Minibinder variants against the EXLDI protein

The target is the EXLDI protein from Actinomycetes: MSGSTEFEEVRVEIERDGKPVVVAFQGRRLSRVAYVREGRETVYRAYATPKDKIAVTKRSAVAWQASAHLNEETWADIANGNEWWQPTYALFVADTWEELRTQLDAEIVTKLQGKAEPVPVEHLDL

The starting binder is: SSPEFKKEAEKKELSDKMAGLARMVAKGEVSAKVVVGSPLNKKVLSLMKQGDYESALKVPPLLMKEINAAIKASQ

Predicted structure:
């Protein structure tokens, strides 16, 4: 489900000089890693580019499906100007998975790489 | 594309709509009490918890209508 054989236009909102910007690139889907921590869901998506780069998009936002943290206190925090609920976005570009480990959590890169690389199939003559 | 990508896209769209509601609350355009007390808000969150994002996406327009009416009635 995470892989693809075709390039597609990938659009991602990022922050540049304190302002939101939408960037676009041609990407072939490689893998996806997601987790929920402290009421926020983080999703990383890895893509291969035509120039053989690895591009990883990161989106972190409230995990609305995990309603336990969406009580009256949570909404009051939002009303009082606490900005924890705001989505955040980032884009990381590297030539290799190893270079990518210098830009984001190495454990996440390991999971992204492992899901992007198919397990070899050995055909046995039985 | 696969059903999994469609479901993820619906989830993201819904999450962005809920973030928009949170932004309205943060700006003081609607009170936190109105949101917490809304049966439609509870319905959206319940559907999201069940993974039924398609049904959940049908609720935000109705929720916004309810919220706007509550704001007008309070003025």
């Amino acid at each position: 489900m995470s892989g693809s054989t075709e390039f597609e236009e990938v659009r991602v909102e990022i922050e540049r000089d304190g302002k939101p910007v939408v960037v676009a690139f041609q990407g072939r889907r490689l893998s996806r890693v997601a987790y929920v921590r402290e009421g926020r869901e983080t999703v990383y998506r890895a893509y291969a580019t035509p120039k053989d780069k690895i591009a990883v998009t990161k989106r972190s936002a409230v995990a609305w499906q995990a309603s336990a943290h969406l009580n009256e206190e949570t909404w009051a925090d939002i009303a009082n100007g606490n900005e924890w609920w705001q989505p955040t976005y980032a884009l990381f570009v590297a030539d290799t998975w190893e270079e990518l480990r210098t830009q984001l959590d190495a454990e996440i890169v390991t999971k992204l790489q492992g899901k992007a690389e198919p397990v070899p199939v050995e055909h046995l003559d039985l | 594309s696969s059903p999994e990508f469609k479901k993820e896209a619906e989830k993201k769209e819904l999450s962005d709509k809920m973030a928009g509601l949170a932004r309205m609350v943060a700006k003081g355009e609607v009170s936190a009490k109105v949101v917490v007390g809304s049966p439609l808000n509870k319905k959206v969150l319940s559907l999201m918890k069940q993974g039924d994002y398609e049904s959940a996406l049908k609720v935000p327009p109705l929720l916004m209508k309810e919220i706007n009416a509550a704001i007008k009635a309070s003025q």

All structures and outcomes here are computed predictions, not laboratory measurements.

Up, down or flat: how does leucine in place of the binder's Ala22 affect binding?

Prediction: Down, sharply. Ala22, in helix 1, nestles against the target's Trp75, Ile78 and Trp85. With leucine, no reliable complex emerges, which suggests there is room for only a small side chain.

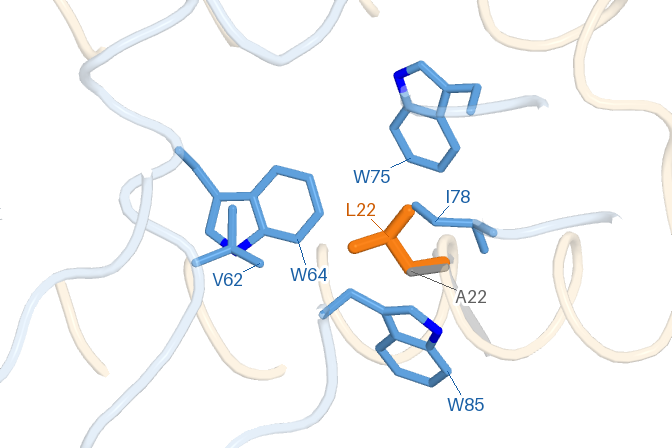
Leucine (orange) in place of Ala22 (gray), laid onto the earlier pose, with target residues including Trp75, Ile78 and Trp85 in blue. These views use one predicted model apiece and draw its polar contacts as dashes; the discussion ignores those that don't recur across predictions.

Does valine in place of Arg23 improve binding?

Prediction: No, it makes binding much worse. This helix 1 arginine lies against the target's Trp85, and the variant cannot be placed with confidence. Valine may be too short to cover the ring, and it also suits helices less well.

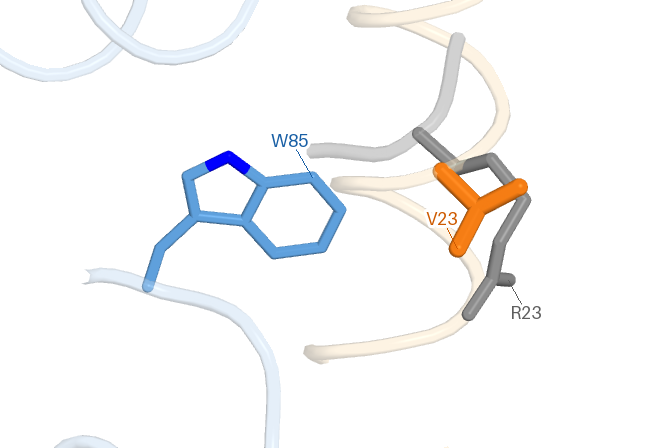
Valine in place of Arg23, beside target Trp85.

What's the effect of phenylalanine in place of Val35 on binding?

Prediction: Strongly negative. Val35, in helix 2, touches the target's Trp75. Phenylalanine leaves the binder's placement uncertain, perhaps because its ring crowds that tryptophan.

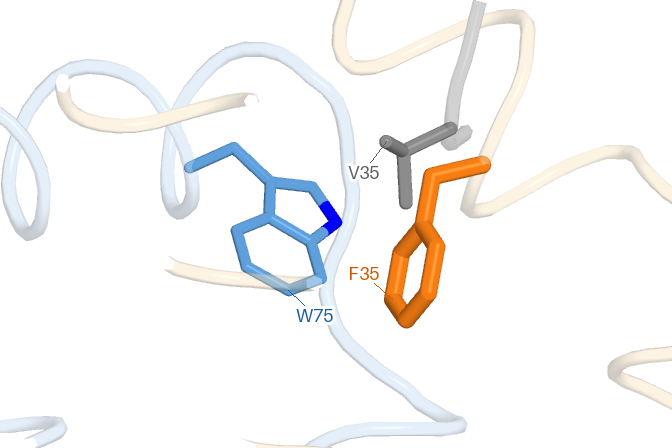
Phenylalanine in place of Val35, beside target Trp75.

Does binding go up, go down or stay flat with glutamates in place of Phe5 and Lys12?

Prediction: Up. In helix 1, position 5 trades contact with the target's Met1 for a salt bridge to its Arg29. Lys12 sits near the like-charged target Arg59, whereas Glu12 keeps that packing and pairs with target Arg45. Acids plausibly suit this arginine-rich patch, though neither mutation can be credited alone. Both carry forward.

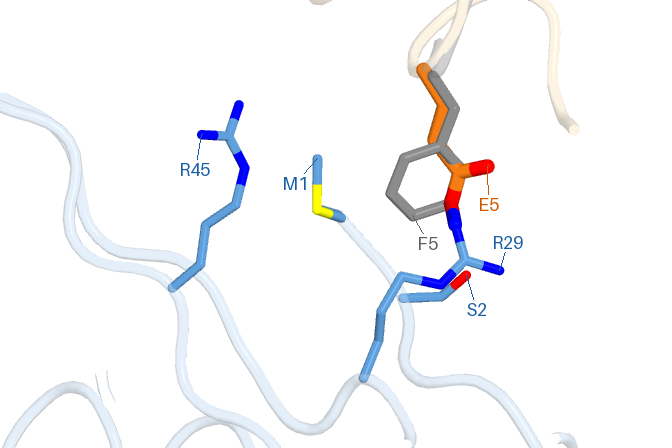
Glutamate in place of Phe5, with target Met1, Ser2, Arg29 and Arg45.

Does glycine in place of Lys11 improve on the best design so far?

Prediction: No, it makes binding worse. Lys11, in helix 1, forms a salt bridge with the target's Glu41, despite lying near its positive Arg32. Glycine makes no lasting contact, and the bridge from binder Glu5 to target Arg29 also goes. The lost charge pairs probably matter, and glycine may loosen the helix.

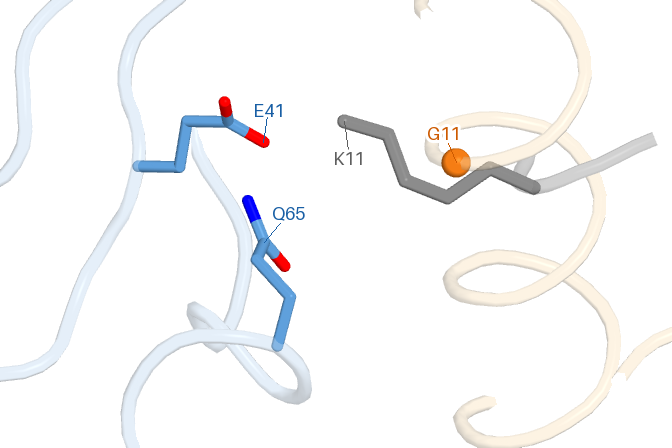
Glycine in place of Lys11, with target Glu41 and Gln65.

What's the effect of asparagine in place of Ala19?

Prediction: Positive. Like alanine, asparagine at this helix 1 site rests on the target's Pro87, but its amide adds a hydrogen bond to target Trp64, a likely source of the gain. Binder Ser15 loses its own bond to that tryptophan, while binder Ala22 gains contact with it and Glu12 pairs with target Arg59. Asn19 is kept.

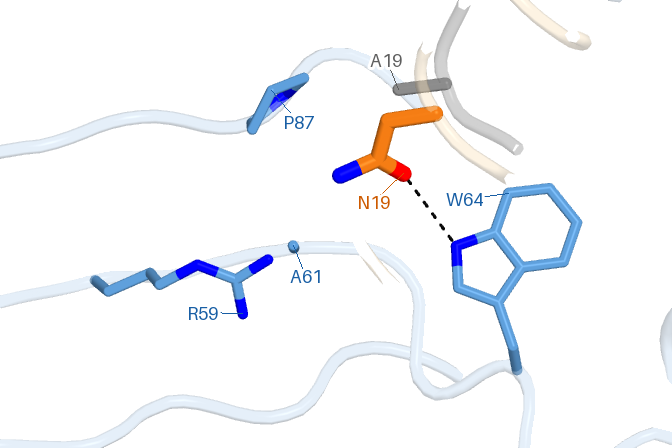
Asparagine in place of Ala19, with target Arg59, Trp64 and Pro87.

Up, down or flat: how do histidine in place of Met18 and methionine in place of Val36 affect binding?

Prediction: Far down. Met18, in helix 1, leans on the target's Trp64, and Val36, in helix 2, on its Glu72 and Trp75. The double variant yields no dependable complex, and this round alone cannot say which mutation is responsible.

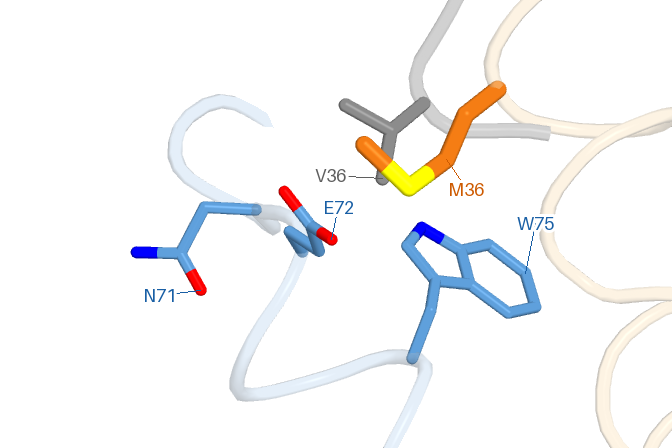
Methionine in place of Val36, with target Asn71, Glu72 and Trp75.

Do leucine in place of Met18 and serine in place of Asn19 improve binding?

Prediction: No, they make it much worse. Leucine still meets the target's Trp64, but serine only grazes that area and lacks asparagine's hydrogen bond. Binder Ser15 bonds to the tryptophan again, while Glu12 loses its bridge to target Arg59. Serine may be too short, though leucine could share the blame.

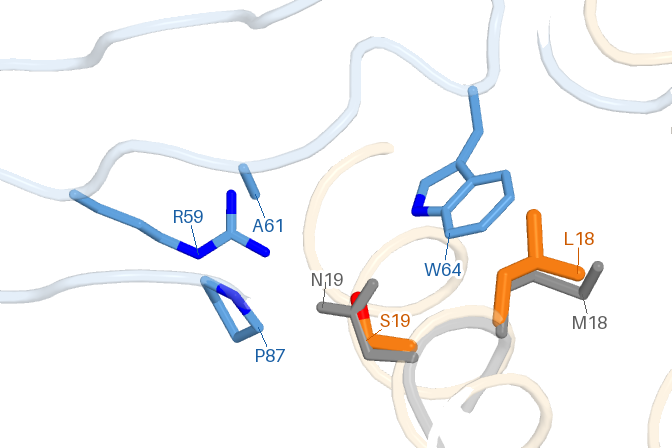
Serine in place of Asn19 and leucine in place of Met18, with target Arg59, Trp64 and Pro87.

What's the effect of glutamate in place of Ser55?

Prediction: Neutral. Neither side chain at this helix 4 position keeps in touch with the target, so the added charge presumably finds no partner. Serine stays.

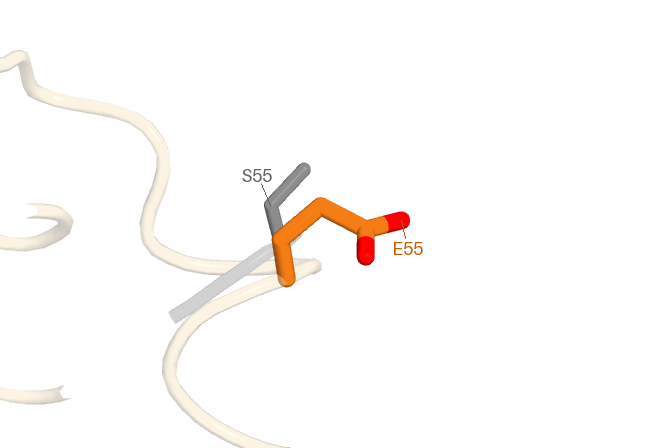
Glutamate in place of Ser55, with no target residue near enough to draw.

Is binding up, down or flat with only methionine in place of Val36?

Prediction: Flat. Methionine covers the target's Glu72 and Trp75 as valine does, and is not kept. The earlier double variant's drop therefore seems to come from His18, alone or in combination.

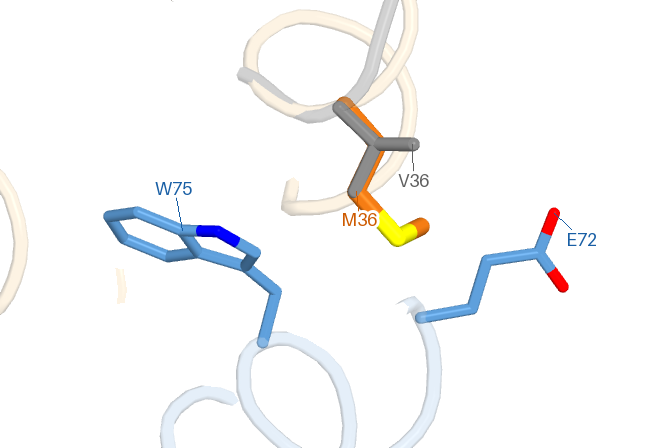
Methionine in place of Val36, beside target Glu72 and Trp75.

Does arginine in place of Val36 improve binding?

Prediction: No, it weakens it. Arginine retains both contacts and adds a hydrogen bond to the backbone of target Glu72. Elsewhere, binder Met18 reaches target Trp75, while binder Ala26 leaves target Trp85. Since valine and methionine fare alike, the site seems to prefer a nonpolar residue over an extra bond.

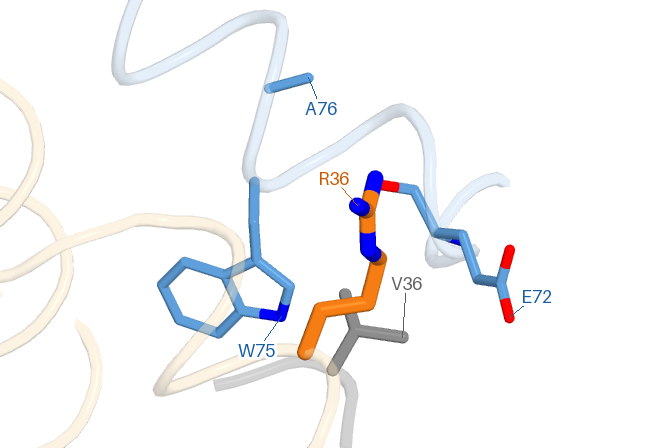
Arginine in place of Val36, with target Glu72, Trp75 and Ala76.

What's the effect of phenylalanine in place of Ser15 together with glutamate in place of Ala22?

Prediction: Strongly negative. Ser15, in helix 1, hydrogen-bonds to the target's Arg59, and Ala22 fits among its Trp64, Ile78 and Trp85. The variant finds no convincing position. Either mutation could cause crowding, and glutamate would also bring charge into a hydrophobic hollow.

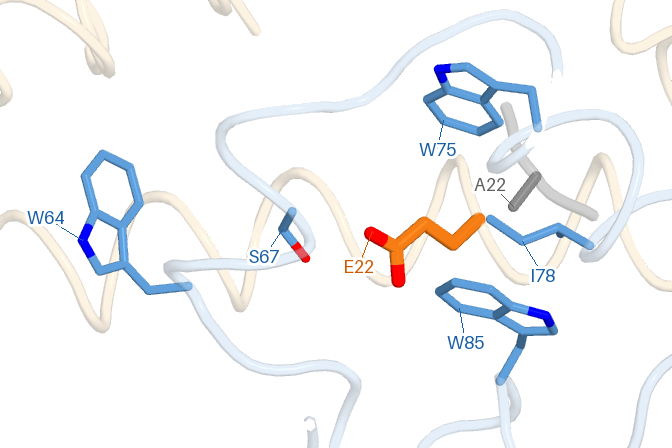
Glutamate in place of Ala22, among target Trp64, Trp75, Ile78 and Trp85.

Up, down or flat: how does serine in place of Tyr53 affect binding?

Prediction: Down, by a lot. Tyr53, in helix 4, touches the target's Gln65, a contact serine does not keep, and binder Ala26 parts from target Trp85. These losses seem small for such a drop, so tyrosine may also support the binder's fold.

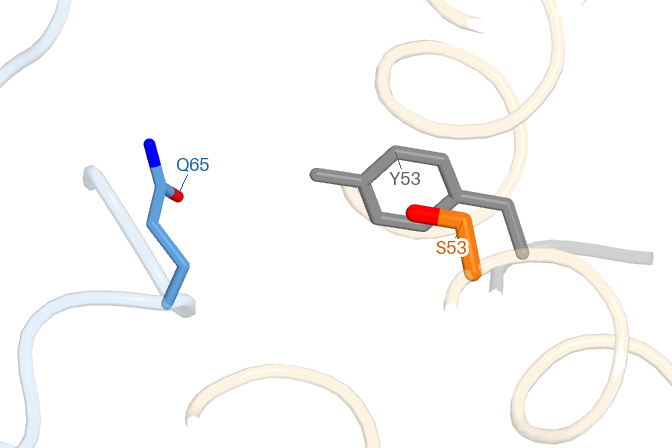
Serine in place of Tyr53, with target Gln65.

Does methionine in place of Lys11 improve binding?

Prediction: No, it makes binding worse. Methionine merely brushes the target's Arg32, Glu41 and Gln65, and binder Glu12 disengages from target Arg59. Both glycine and helix-friendly methionine fall short, suggesting that lysine's salt bridge outweighs the nearby repulsion.

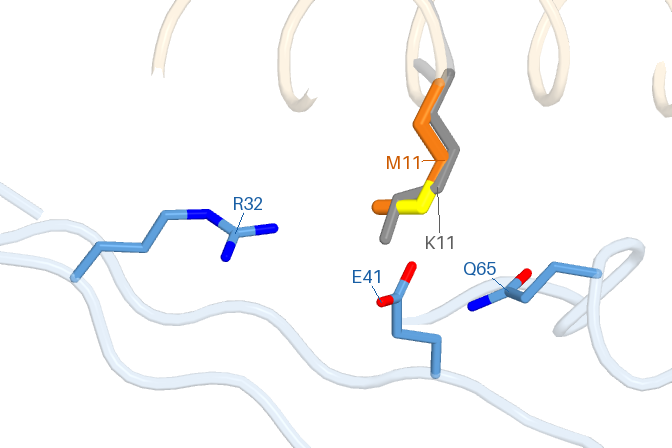
Methionine in place of Lys11, with target Arg32, Glu41 and Gln65.

What's the effect of tryptophan in place of Asn19?

Prediction: Strongly negative. The ring spreads over the target's Ser67, Leu70, Trp85 and Pro87, but the hydrogen bond to its Trp64 disappears. So do the bridges from binder Lys11 and Glu12 to target Glu41 and Arg59, although Glu12 picks up target Arg32. The bulk may displace helix 1.

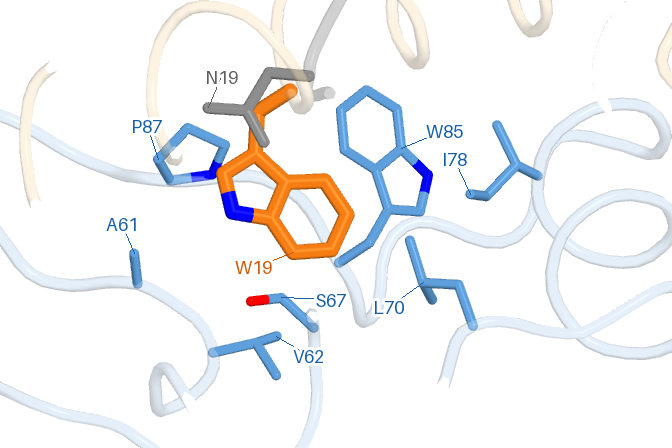
Tryptophan in place of Asn19, among target Ser67, Leu70, Trp85 and Pro87.

Is binding up, down or flat with tyrosine in place of Val35?

Prediction: Steeply down. Tyrosine still contacts the target's Trp75, but binder Lys11 loses target Glu41 and the contacts around target Arg32 rearrange. As with phenylalanine, a ring here appears too large for the binder to sit as before.

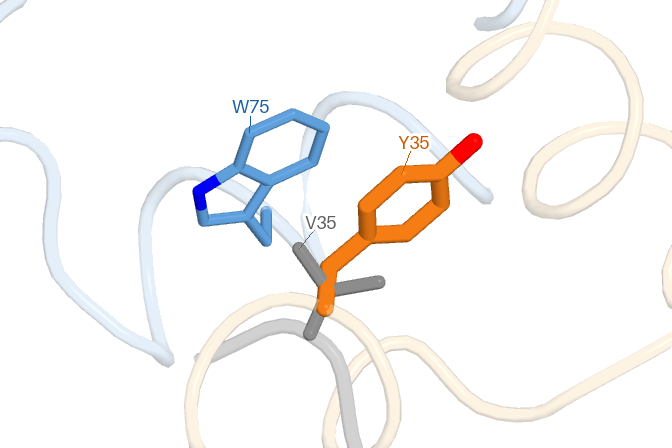
Tyrosine in place of Val35, beside target Trp75.

Does serine in place of Lys49 improve binding?

Prediction: Yes. Lys49, in helix 3, only skims the target's Gln65, and serine is just as lightly engaged with its Gln65 and Ser67, so the contacts do not explain the gain. Ser49 joins the best design so far.

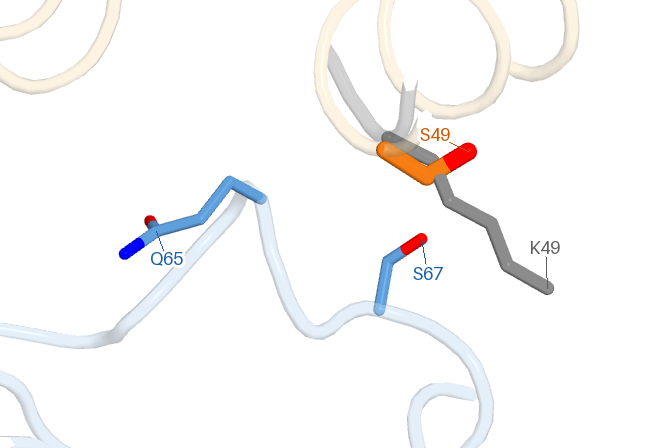
Serine in place of Lys49, with target Gln65 and Ser67.

What's the effect of phenylalanine in place of Asn19?

Prediction: Strongly negative. Phenylalanine presses against the target's Ala61, Val62, Trp64, Trp85 and Pro87 but cannot supply asparagine's hydrogen bond. Binder Glu12 and Ser15 both let go of target Arg59. As with tryptophan, broader packing seems a poor trade for these polar contacts.

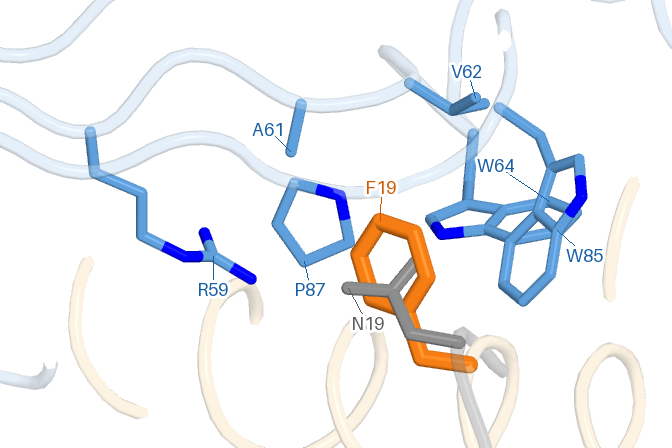
Phenylalanine in place of Asn19, among target Arg59, Trp64, Trp85 and Pro87.

Up, down or flat: how do glutamine in place of Lys11 and tryptophan in place of Met18 affect binding?

Prediction: Far down. Position 11 exchanges its bridge to target Glu41 for a hydrogen bond and packing with target Trp64. Position 18 leaves that tryptophan for the target's Val62, Leu70, Trp75, Ile78 and Trp85, and the bridges to target Arg29 and Arg59 break. Lost charge, added bulk or both could be responsible.

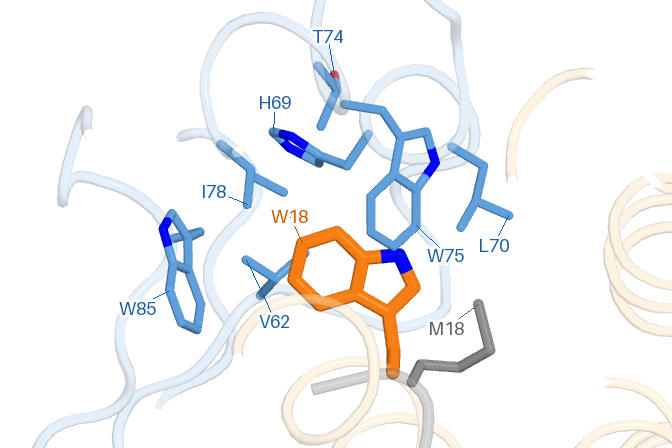
Tryptophan in place of Met18, among target Val62, Leu70, Trp75, Ile78 and Trp85.

The best design overall carries Glu5, Glu12, Asn19 and Ser49, and is predicted to bind far better than the start, with a confidently modelled interface: SSPEEKKEAEKEELSDKMNGLARMVAKGEVSAKVVVGSPLNKKVLSLMSQGDYESALKVPPLLMKEINAAIKASQ

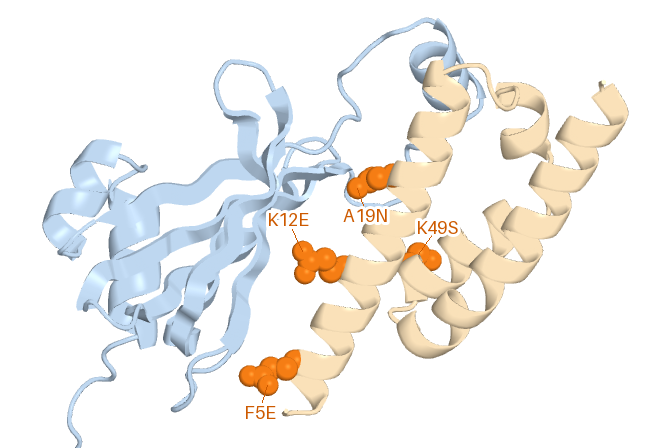
The final complex, with the target pale blue, the binder pale orange and the side chains that differ from the start as orange spheres.

What does this target want from a binder? The predictions favor matched charges along helix 1: binder Glu5, Glu8, Glu12 and Asp16 facing the target's Arg29, Arg32, Arg45 and Arg59, and Lys11 facing its Glu41. They also favor compact hydrogen-bonding residues, Ser15 and Asn19, opposite target Arg59 and Trp64.

Over the target's Trp64, Trp75, Ile78 and Trp85, they favor small to medium nonpolar side chains at binder positions 18, 21, 22, 25, 26, 32, 35 and 36, along with the long Arg23. Near target Gln65, they prefer tyrosine at 53 and serine at 49. They weigh against enlarging Ala22, putting aromatic rings at 19 or 35, using arginine at 36, removing the charge at 11, and shortening Arg23 or Tyr53.